A phenylalanine on a loop near the N terminus marks this site on the histidine triad nucleotide-binding protein of Nakamurella antarctica. The site also includes nonpolar leucine and proline side chains and several acidic residues.

The target sequence is MSVEEREFCVFCAIAAGDLPADIVSRSDDVLAFRDLAPKAPTHILLIPTEHYANAAELACARPATAAQLISMAASIAAEEGVGDGYRLIFNTGEKGGQTVFHAHLHLLAGRGMPGF

The starting design, an 80-residue minibinder, is MSDREKIKKLIEKLEEILEKYKGDPKIYRQALRAHRIVRLLYRHSYDEDGFEFYFRLAVLAIKKKYPELYEREMKKFILQ

The predicted pose of the binder on its target:
């Protein structure tokens, strides 16, 4: 990744409060906010407040924070009334559908989703 | 109009506002800061599917951070 690409990260800016978001839950290490372009009736992004390029890097460096993304997502799903059915997705790399290279967990719910 | 074109139109509108408000330092500074934000979002939004998120973030940022600029010059432009 080039230096220019590392100089700005939209999720770092949201975590720092430099850009706005519809925040759902926050701890010192994790931020959850609604996706502005939702793909489901409930679509929430959960991010570490520190920058790691993907979930694998986050889990290696900060395993407790990686676990907190999942536990916070479960708590949010219960609060959203979708505790009986949701999907948690990490996209990794461009070929895996990742478009922002700051680790983020998608919480998706509120419509049927096919299994694999 | 694609969401990438919508972001580009926001940049163009902000450039018009900068010219219009050369004599109003308050609105001019807001437009400069908004312009920087929207250009950074545009530059970092290379994915076709991600442009809706970035466009909505650009609008939200202008509205929340620069409400006077938003109400005076951007609201009608954005809502059409």
């Amino acid at each position: 990744m080039s230096v220019e690409e590392r100089e700005f990260c939209v999720f770092c800016a949201i975590a720092a409060g430099d850009l706005p978001a519809d925040i759902v839950s926050r701890s010192d290490d994790v931020l959850a906010f609604r996706d502005l372009a939702p793909k489901a009736p409930t679509h929430i992004l959960l991010i570490p407040t520190e920058h790691y390029a993907n979930a694998a890097e986050l889990a290696c460096a900060r395993p407790a924070t990686a676990a907190q993304l999942i536990s916070m997502a479960a708590s949010i799903a219960a609060e959203e009334g979708v505790g009986d059915g949701y999907r948690l997705i990490f996209n990794t790399g461009e070929k895996g559908g990742q478009t922002v290279f700051h680790a983020h967990l998608h919480l998706l719910a509120g419509r049927g989703m096919p299994g694999f | 109009m694609s969401d990438r074109e919508k972001i580009k139109k926001l940049i163009e509108k902000l450039e018009e506002i900068l010219e219009k408000y050369k004599g109003d330092p308050k609105i001019y500074r807001q437009a400069l800061r908004a312009h920087r934000i929207v250009r950074l979002l545009y530059r970092h939004s290379y994915d076709e599917d991600g442009f809706e998120f970035y466009f909505r973030l650009a609008v939200l940022a202008i509205k929340k951070k620069y409400p006077e600029l938003y109400e005076r010059e951007m609201k009608k432009f954005i809502l059409q």

At the outset, the binder's second helix lies against target F8, and its third helix covers a patch that includes target F11, L19, P20 and L36. All structures and outcomes here come from computed predictions of the interface, not from measurements.

## Candidate 1: R43L

What happens when R43L puts a leucine on the binder's second helix? Predicted affinity increases, and this candidate becomes the working design. R43 has no steady contact with the target, whereas L43 rests against target M1. Leucine and methionine are both nonpolar, so the gain plausibly comes from shielding them together from water.

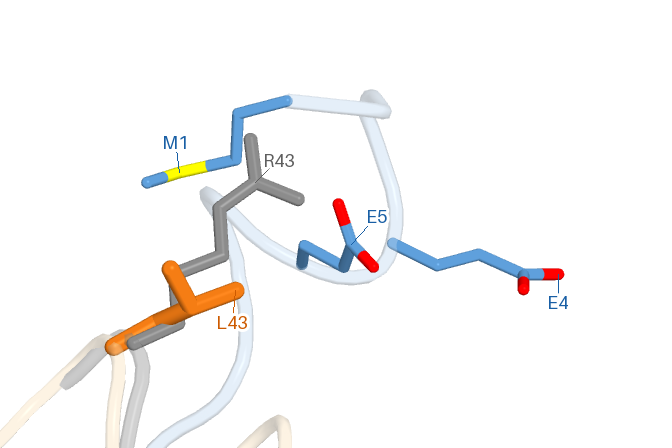
R43L beside target M1, E4 and E5, with the old side chain in gray, the new one in orange and target residues in blue. Here and below, any dashes link polar atoms that lie close in one sampled model; only those that persist from model to model count as bonds in the text.

## Candidate 2: H44E

How does H44E, at the next binder position, fare? It is strongly disfavored by the calculation. H44 lies against target F8 and hydrogen-bonds to the backbone of target E5, but E44 keeps only the F8 contact. Binder R39 also loses its salt bridge to E5, and binder L43 and D47 leave target M1 and T99. Glutamate normally cannot donate a hydrogen bond, and its charge probably suits this acidic stretch poorly.

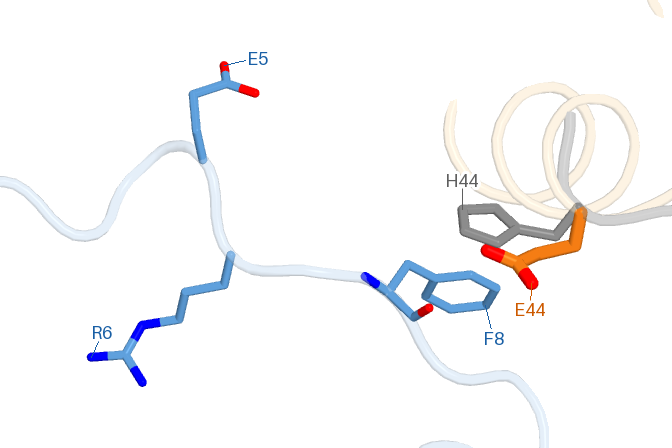
H44E with target E5, R6 and F8.

## Candidate 3: L40T

What does L40T do on the same helix? The swap is expected to reduce affinity sharply. Binder L40 spans target E5 and F8, while the shorter, more polar threonine reaches only F8. Binder H44 gains packing against E5, but the contacts with target M1 and T99 disappear. Leucine's reach may help seat the whole helix.

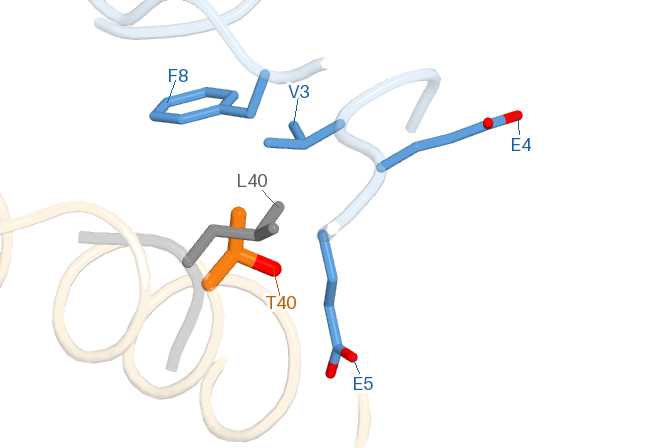
L40T near target V3, E4, E5 and F8.

## Candidate 4: L57T

How does the same exchange behave on the third helix, as L57T? Predicted affinity decreases. Binder L57 nestles among target L19, P20 and L36, whereas threonine merely grazes V10, L19 and L36. Binder L41 and F53 pick up contacts with V10, but these apparently do not make up for leaving a nonpolar patch underfilled.

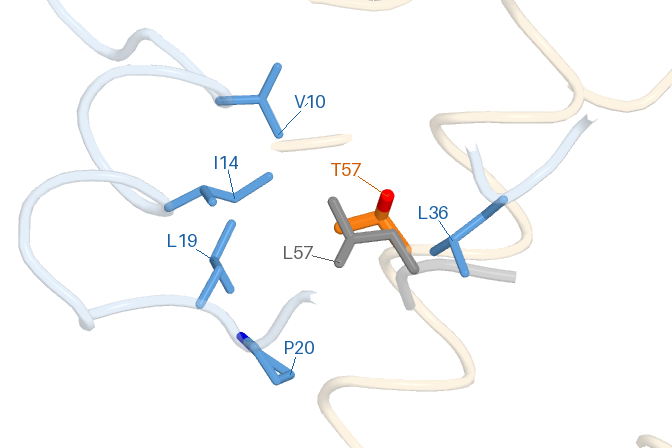
L57T among target V10, I14, L19, P20 and L36.

## Candidate 5: F53L

What follows when F53L trades an aromatic ring for a branched chain? This is predicted to diminish binding greatly. Binder F53 meets target F11, F33 and L36, and leucine retains only L36. Contacts with target T99, A37 and P20 are lost elsewhere, although binder K65 gains packing against target D18. Being nonpolar seems insufficient here: the ring probably supplies the reach and flat face that the target's phenylalanines need.

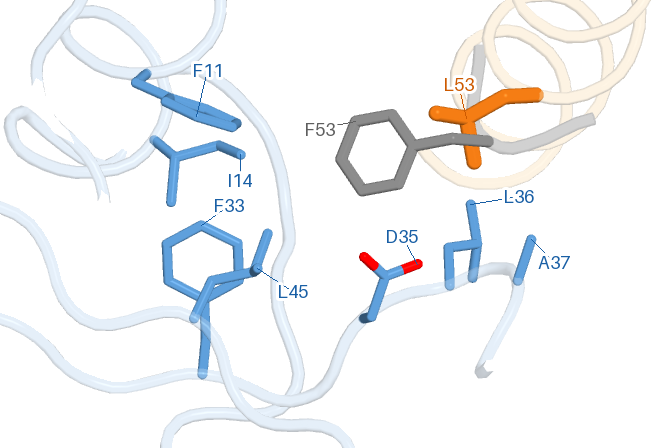
F53L with target F11, I14, F33, D35, L36, A37 and L45.

## Candidate 6: L57F

What is the effect of introducing a ring through L57F? The calculation strongly disfavors it. Where leucine fits against target L19, P20 and L36, the phenylalanine variant cannot be placed reliably on the target at all. Crowding is a reasonable guess, but there are no dependable new contacts to confirm it.

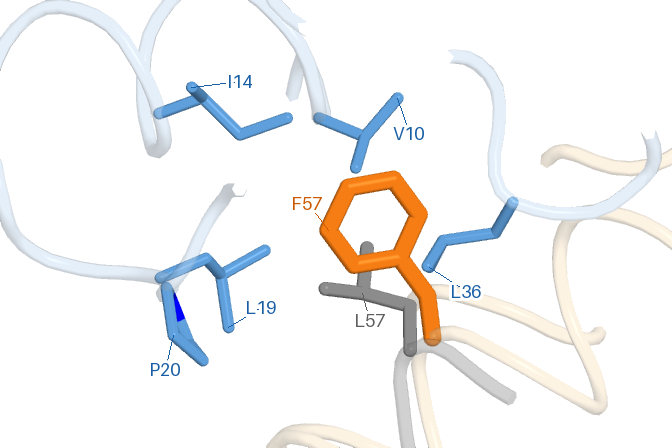
L57F alongside target V10, I14, L19, P20 and L36.

## Candidate 7: L40F, F53I, R56K, L60H

What do L40F, F53I, R56K and L60H do together? Predicted affinity falls steeply. In the working design, L40 touches target E5 and F8, F53 meets the F11 patch, R56 hydrogen-bonds to the backbone of target L36, and L60 covers target P20 and L36. The variant has no trustworthy bound arrangement, and this candidate alone cannot show which swap is responsible.

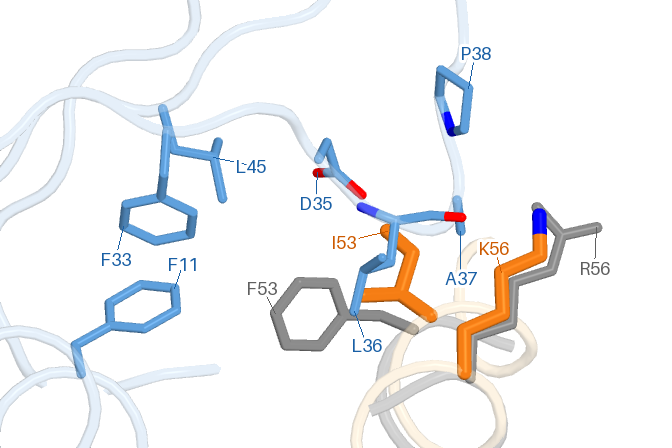
F53I and R56K laid onto the earlier design's pose, with target F11, F33, D35, L36, A37, P38 and L45.

## Candidate 8: A61R

How does the third helix respond to A61R? A large reduction in affinity is expected. The methyl group of binder A61 sits against target P20, and with arginine there the calculation finds no convincing complex. A long, charged side chain is probably hard to accommodate so close to the nonpolar proline ring.

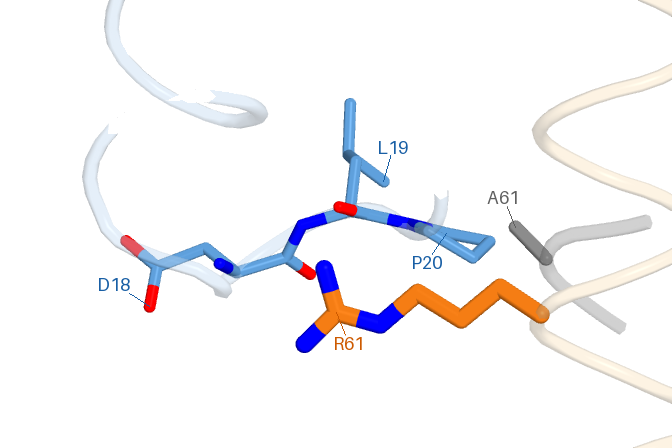
A61R overlaid on the earlier design's pose, near target D18, L19 and P20.

## Candidate 9: L41F, H44M, R56Q, L57A

What comes of combining L41F, H44M, R56Q and L57A? The set is heavily disfavored by the calculation. Before the swaps, binder L41 and H44 touch target F8, H44 and R56 hydrogen-bond to the target backbone, and L57 occupies the patch by target L19. Afterward the binder's position is uncertain. Both helices change at once, so no single swap can be blamed.

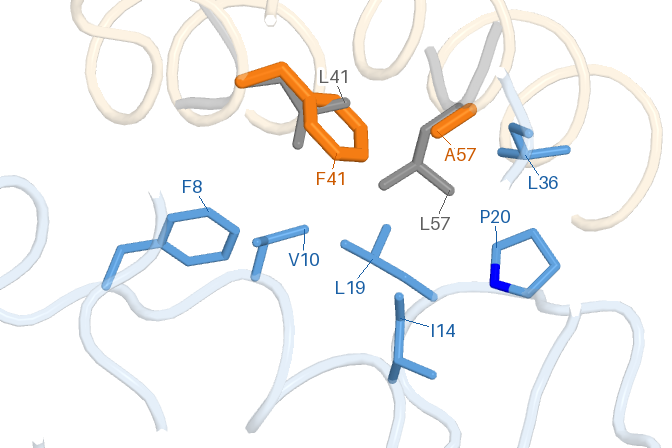
L57A and L41F laid onto the earlier design's pose, with target F8, V10, I14, L19, P20 and L36.

## Candidate 10: R36Y

What does R36Y do on the second helix? It is predicted to diminish binding severely. Binder R36 forms a salt bridge with target E4, which a neutral tyrosine cannot reproduce. Losing that charge pair is a likely cause, though the variant's placement is too uncertain to say what the tyrosine itself does.

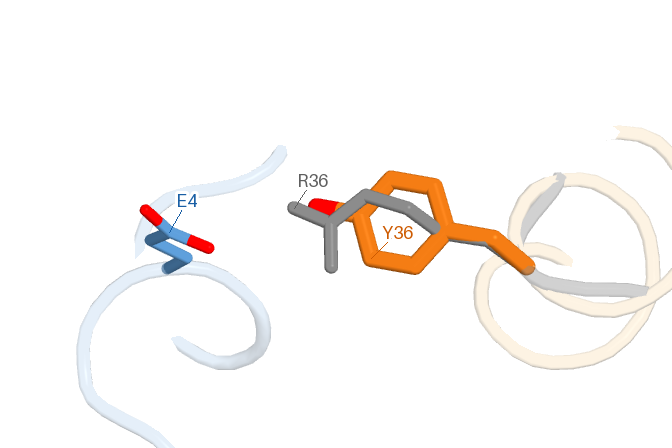
R36Y superimposed on the earlier design's pose, beside target E4.

## Candidate 11: L43K

How does L43K compare with the working design? Predicted affinity decreases. Lysine gives up the contact with target M1 and only brushes target E5, while binder R39 loses its salt bridge to E5. Both arginine and lysine trail leucine here, which suggests that nonpolar packing is worth more at this position than positive charge, despite the acidic residues nearby.

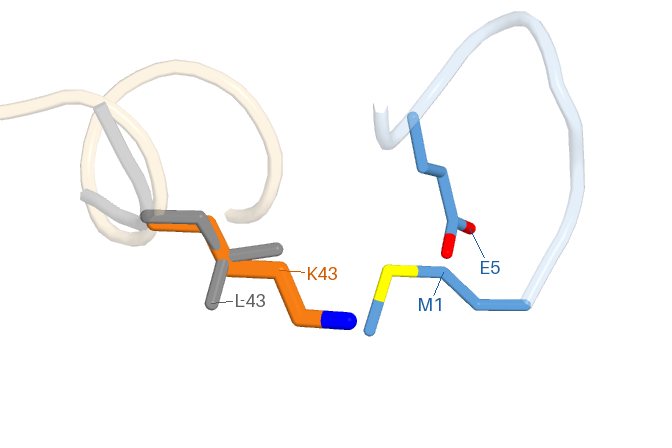
L43K next to target M1 and E5.

## Candidate 12: A61I

What happens when A61I adds nonpolar bulk? The swap is expected to reduce affinity. Isoleucine touches target L19 as well as alanine's partner P20, and binder I37 also gains contact with L19. However, binder K64 leaves P20 and binder D47 leaves target T99. Taken with A61R, this suggests that a small residue lets the helix sit better, even when a larger one makes new contacts.

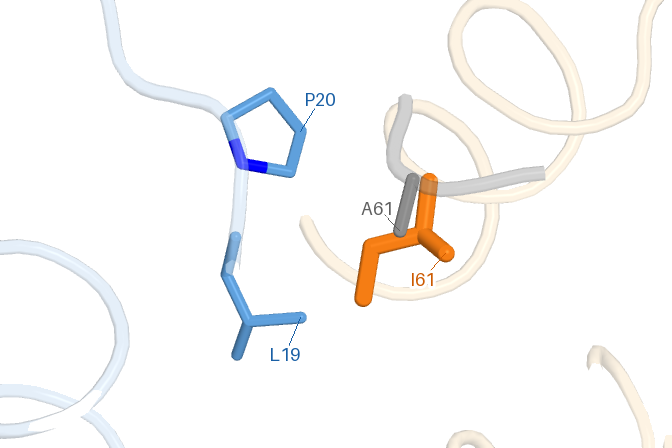
A61I with target L19 and P20.

## Candidate 13: L57A

What does L57A do by itself? Predicted affinity drops sharply. In place of leucine's packing against target L19, P20 and L36, alanine scarcely reaches L36. Binder A61 also loses P20, although binder L41 gains target V10. With alanine, threonine and phenylalanine all behind leucine, position 57 appears to need a medium-sized nonpolar side chain.

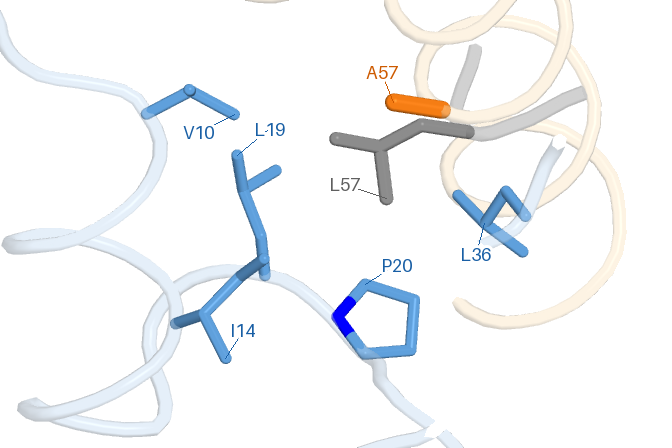
L57A among target V10, I14, L19, P20 and L36.

## Candidate 14: L40F

How does L40F fare on its own? It is strongly disfavored by the calculation. Binder L40 lies against target E5 and F8, but no reliable complex emerges with phenylalanine. Since the smaller threonine also does poorly, leucine's size and shape probably matter. An aromatic neighbor on the target does not guarantee room for another ring.

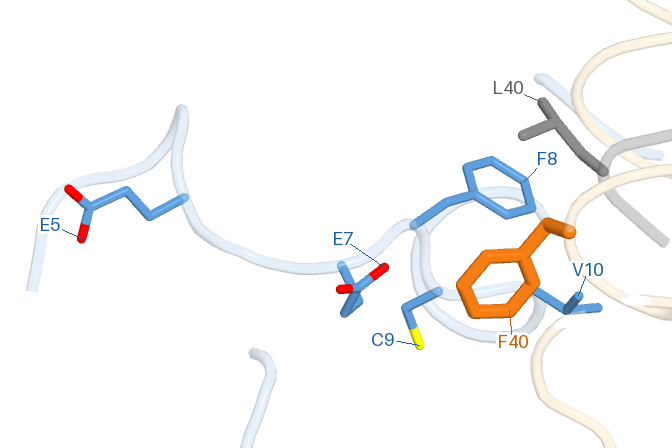
L40F near target E5, E7, F8, C9 and V10.

## Candidate 15: D3F, R33K, Y46R, R56K

What do D3F, R33K, Y46R and R56K do as a group? They are predicted to boost binding, and all four join R43L in the working design.

Binder Y46 only skims target T99, whereas R46 settles against it and forms a salt bridge with target E94. Binder D49 gains a salt bridge with target K39, while binder D47 loses its packing against T99. K56 preserves arginine's packing and backbone hydrogen bond with target L36, and binder positions 3 and 33 have no steady target contact before or after. The new charge pairs offer a plausible explanation, but no swap is tested alone, so the credit belongs to the set.

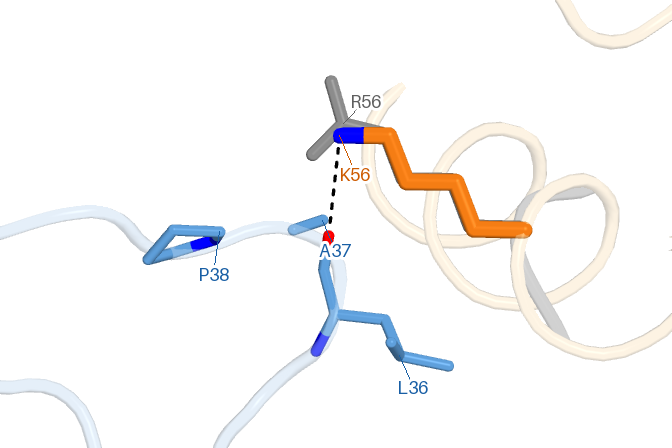
R56K beside target L36, A37 and P38.

## Candidate 16: I37E, R39L, D47S, K64R

What results from adding I37E, R39L, D47S and K64R? Predicted affinity decreases greatly, so the working design stays as it is. R39L removes the salt bridge to target E5, and I37E ends a faint contact with target L19. S47 remains at the fringe of target T99, while R64 rests more fully against target P20 than lysine does. Binder L40, R46 and D49 lose packing with target E5, T99 and K39, respectively. The missing salt bridge may contribute, but the swaps' effects cannot be separated.

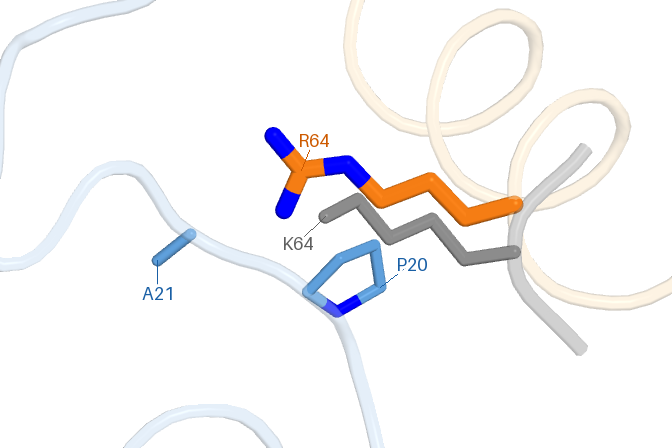
K64R with target P20 and A21.

## What the target asks of a binder

The best design overall is candidate 15, which carries D3F, R33K, R43L, Y46R and R56K. Its interface is modelled with confidence, and its predicted affinity is far above that of the start.

Its sequence is MSFREKIKKLIEKLEEILEKYKGDPKIYRQALKAHRIVRLLYLHSRDEDGFEFYFKLAVLAIKKKYPELYEREMKKFILQ

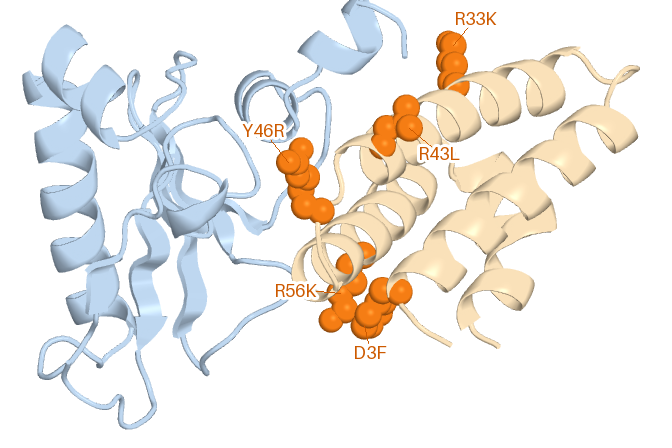
The whole final complex, with the target in pale blue, the binder in pale orange and side chains that differ from the start as orange spheres.

The predictions favor a closely fitted nonpolar core. On the binder's second helix, that means leucine at 40 against target E5 and F8, leucine at 43 against M1, and histidine at 44 to touch F8 and hydrogen-bond to the E5 backbone. On the third helix, it means an aromatic ring at 53 for target F11, F33 and L36, leucine at 57 for L19, P20 and L36, and a small alanine at 61 over P20.

Around this core, the favored design pairs opposite charges: binder R36 with target E4, R39 with E5, R46 with E94 and D49 with K39. Of these positions, only 36 is tested alone. The predictions argue against shrinking or enlarging the leucines at 40 and 57, removing the ring at 53, adding bulk at 61, placing a positive charge at 43 or a negative one at 44, and giving up the arginine at 36.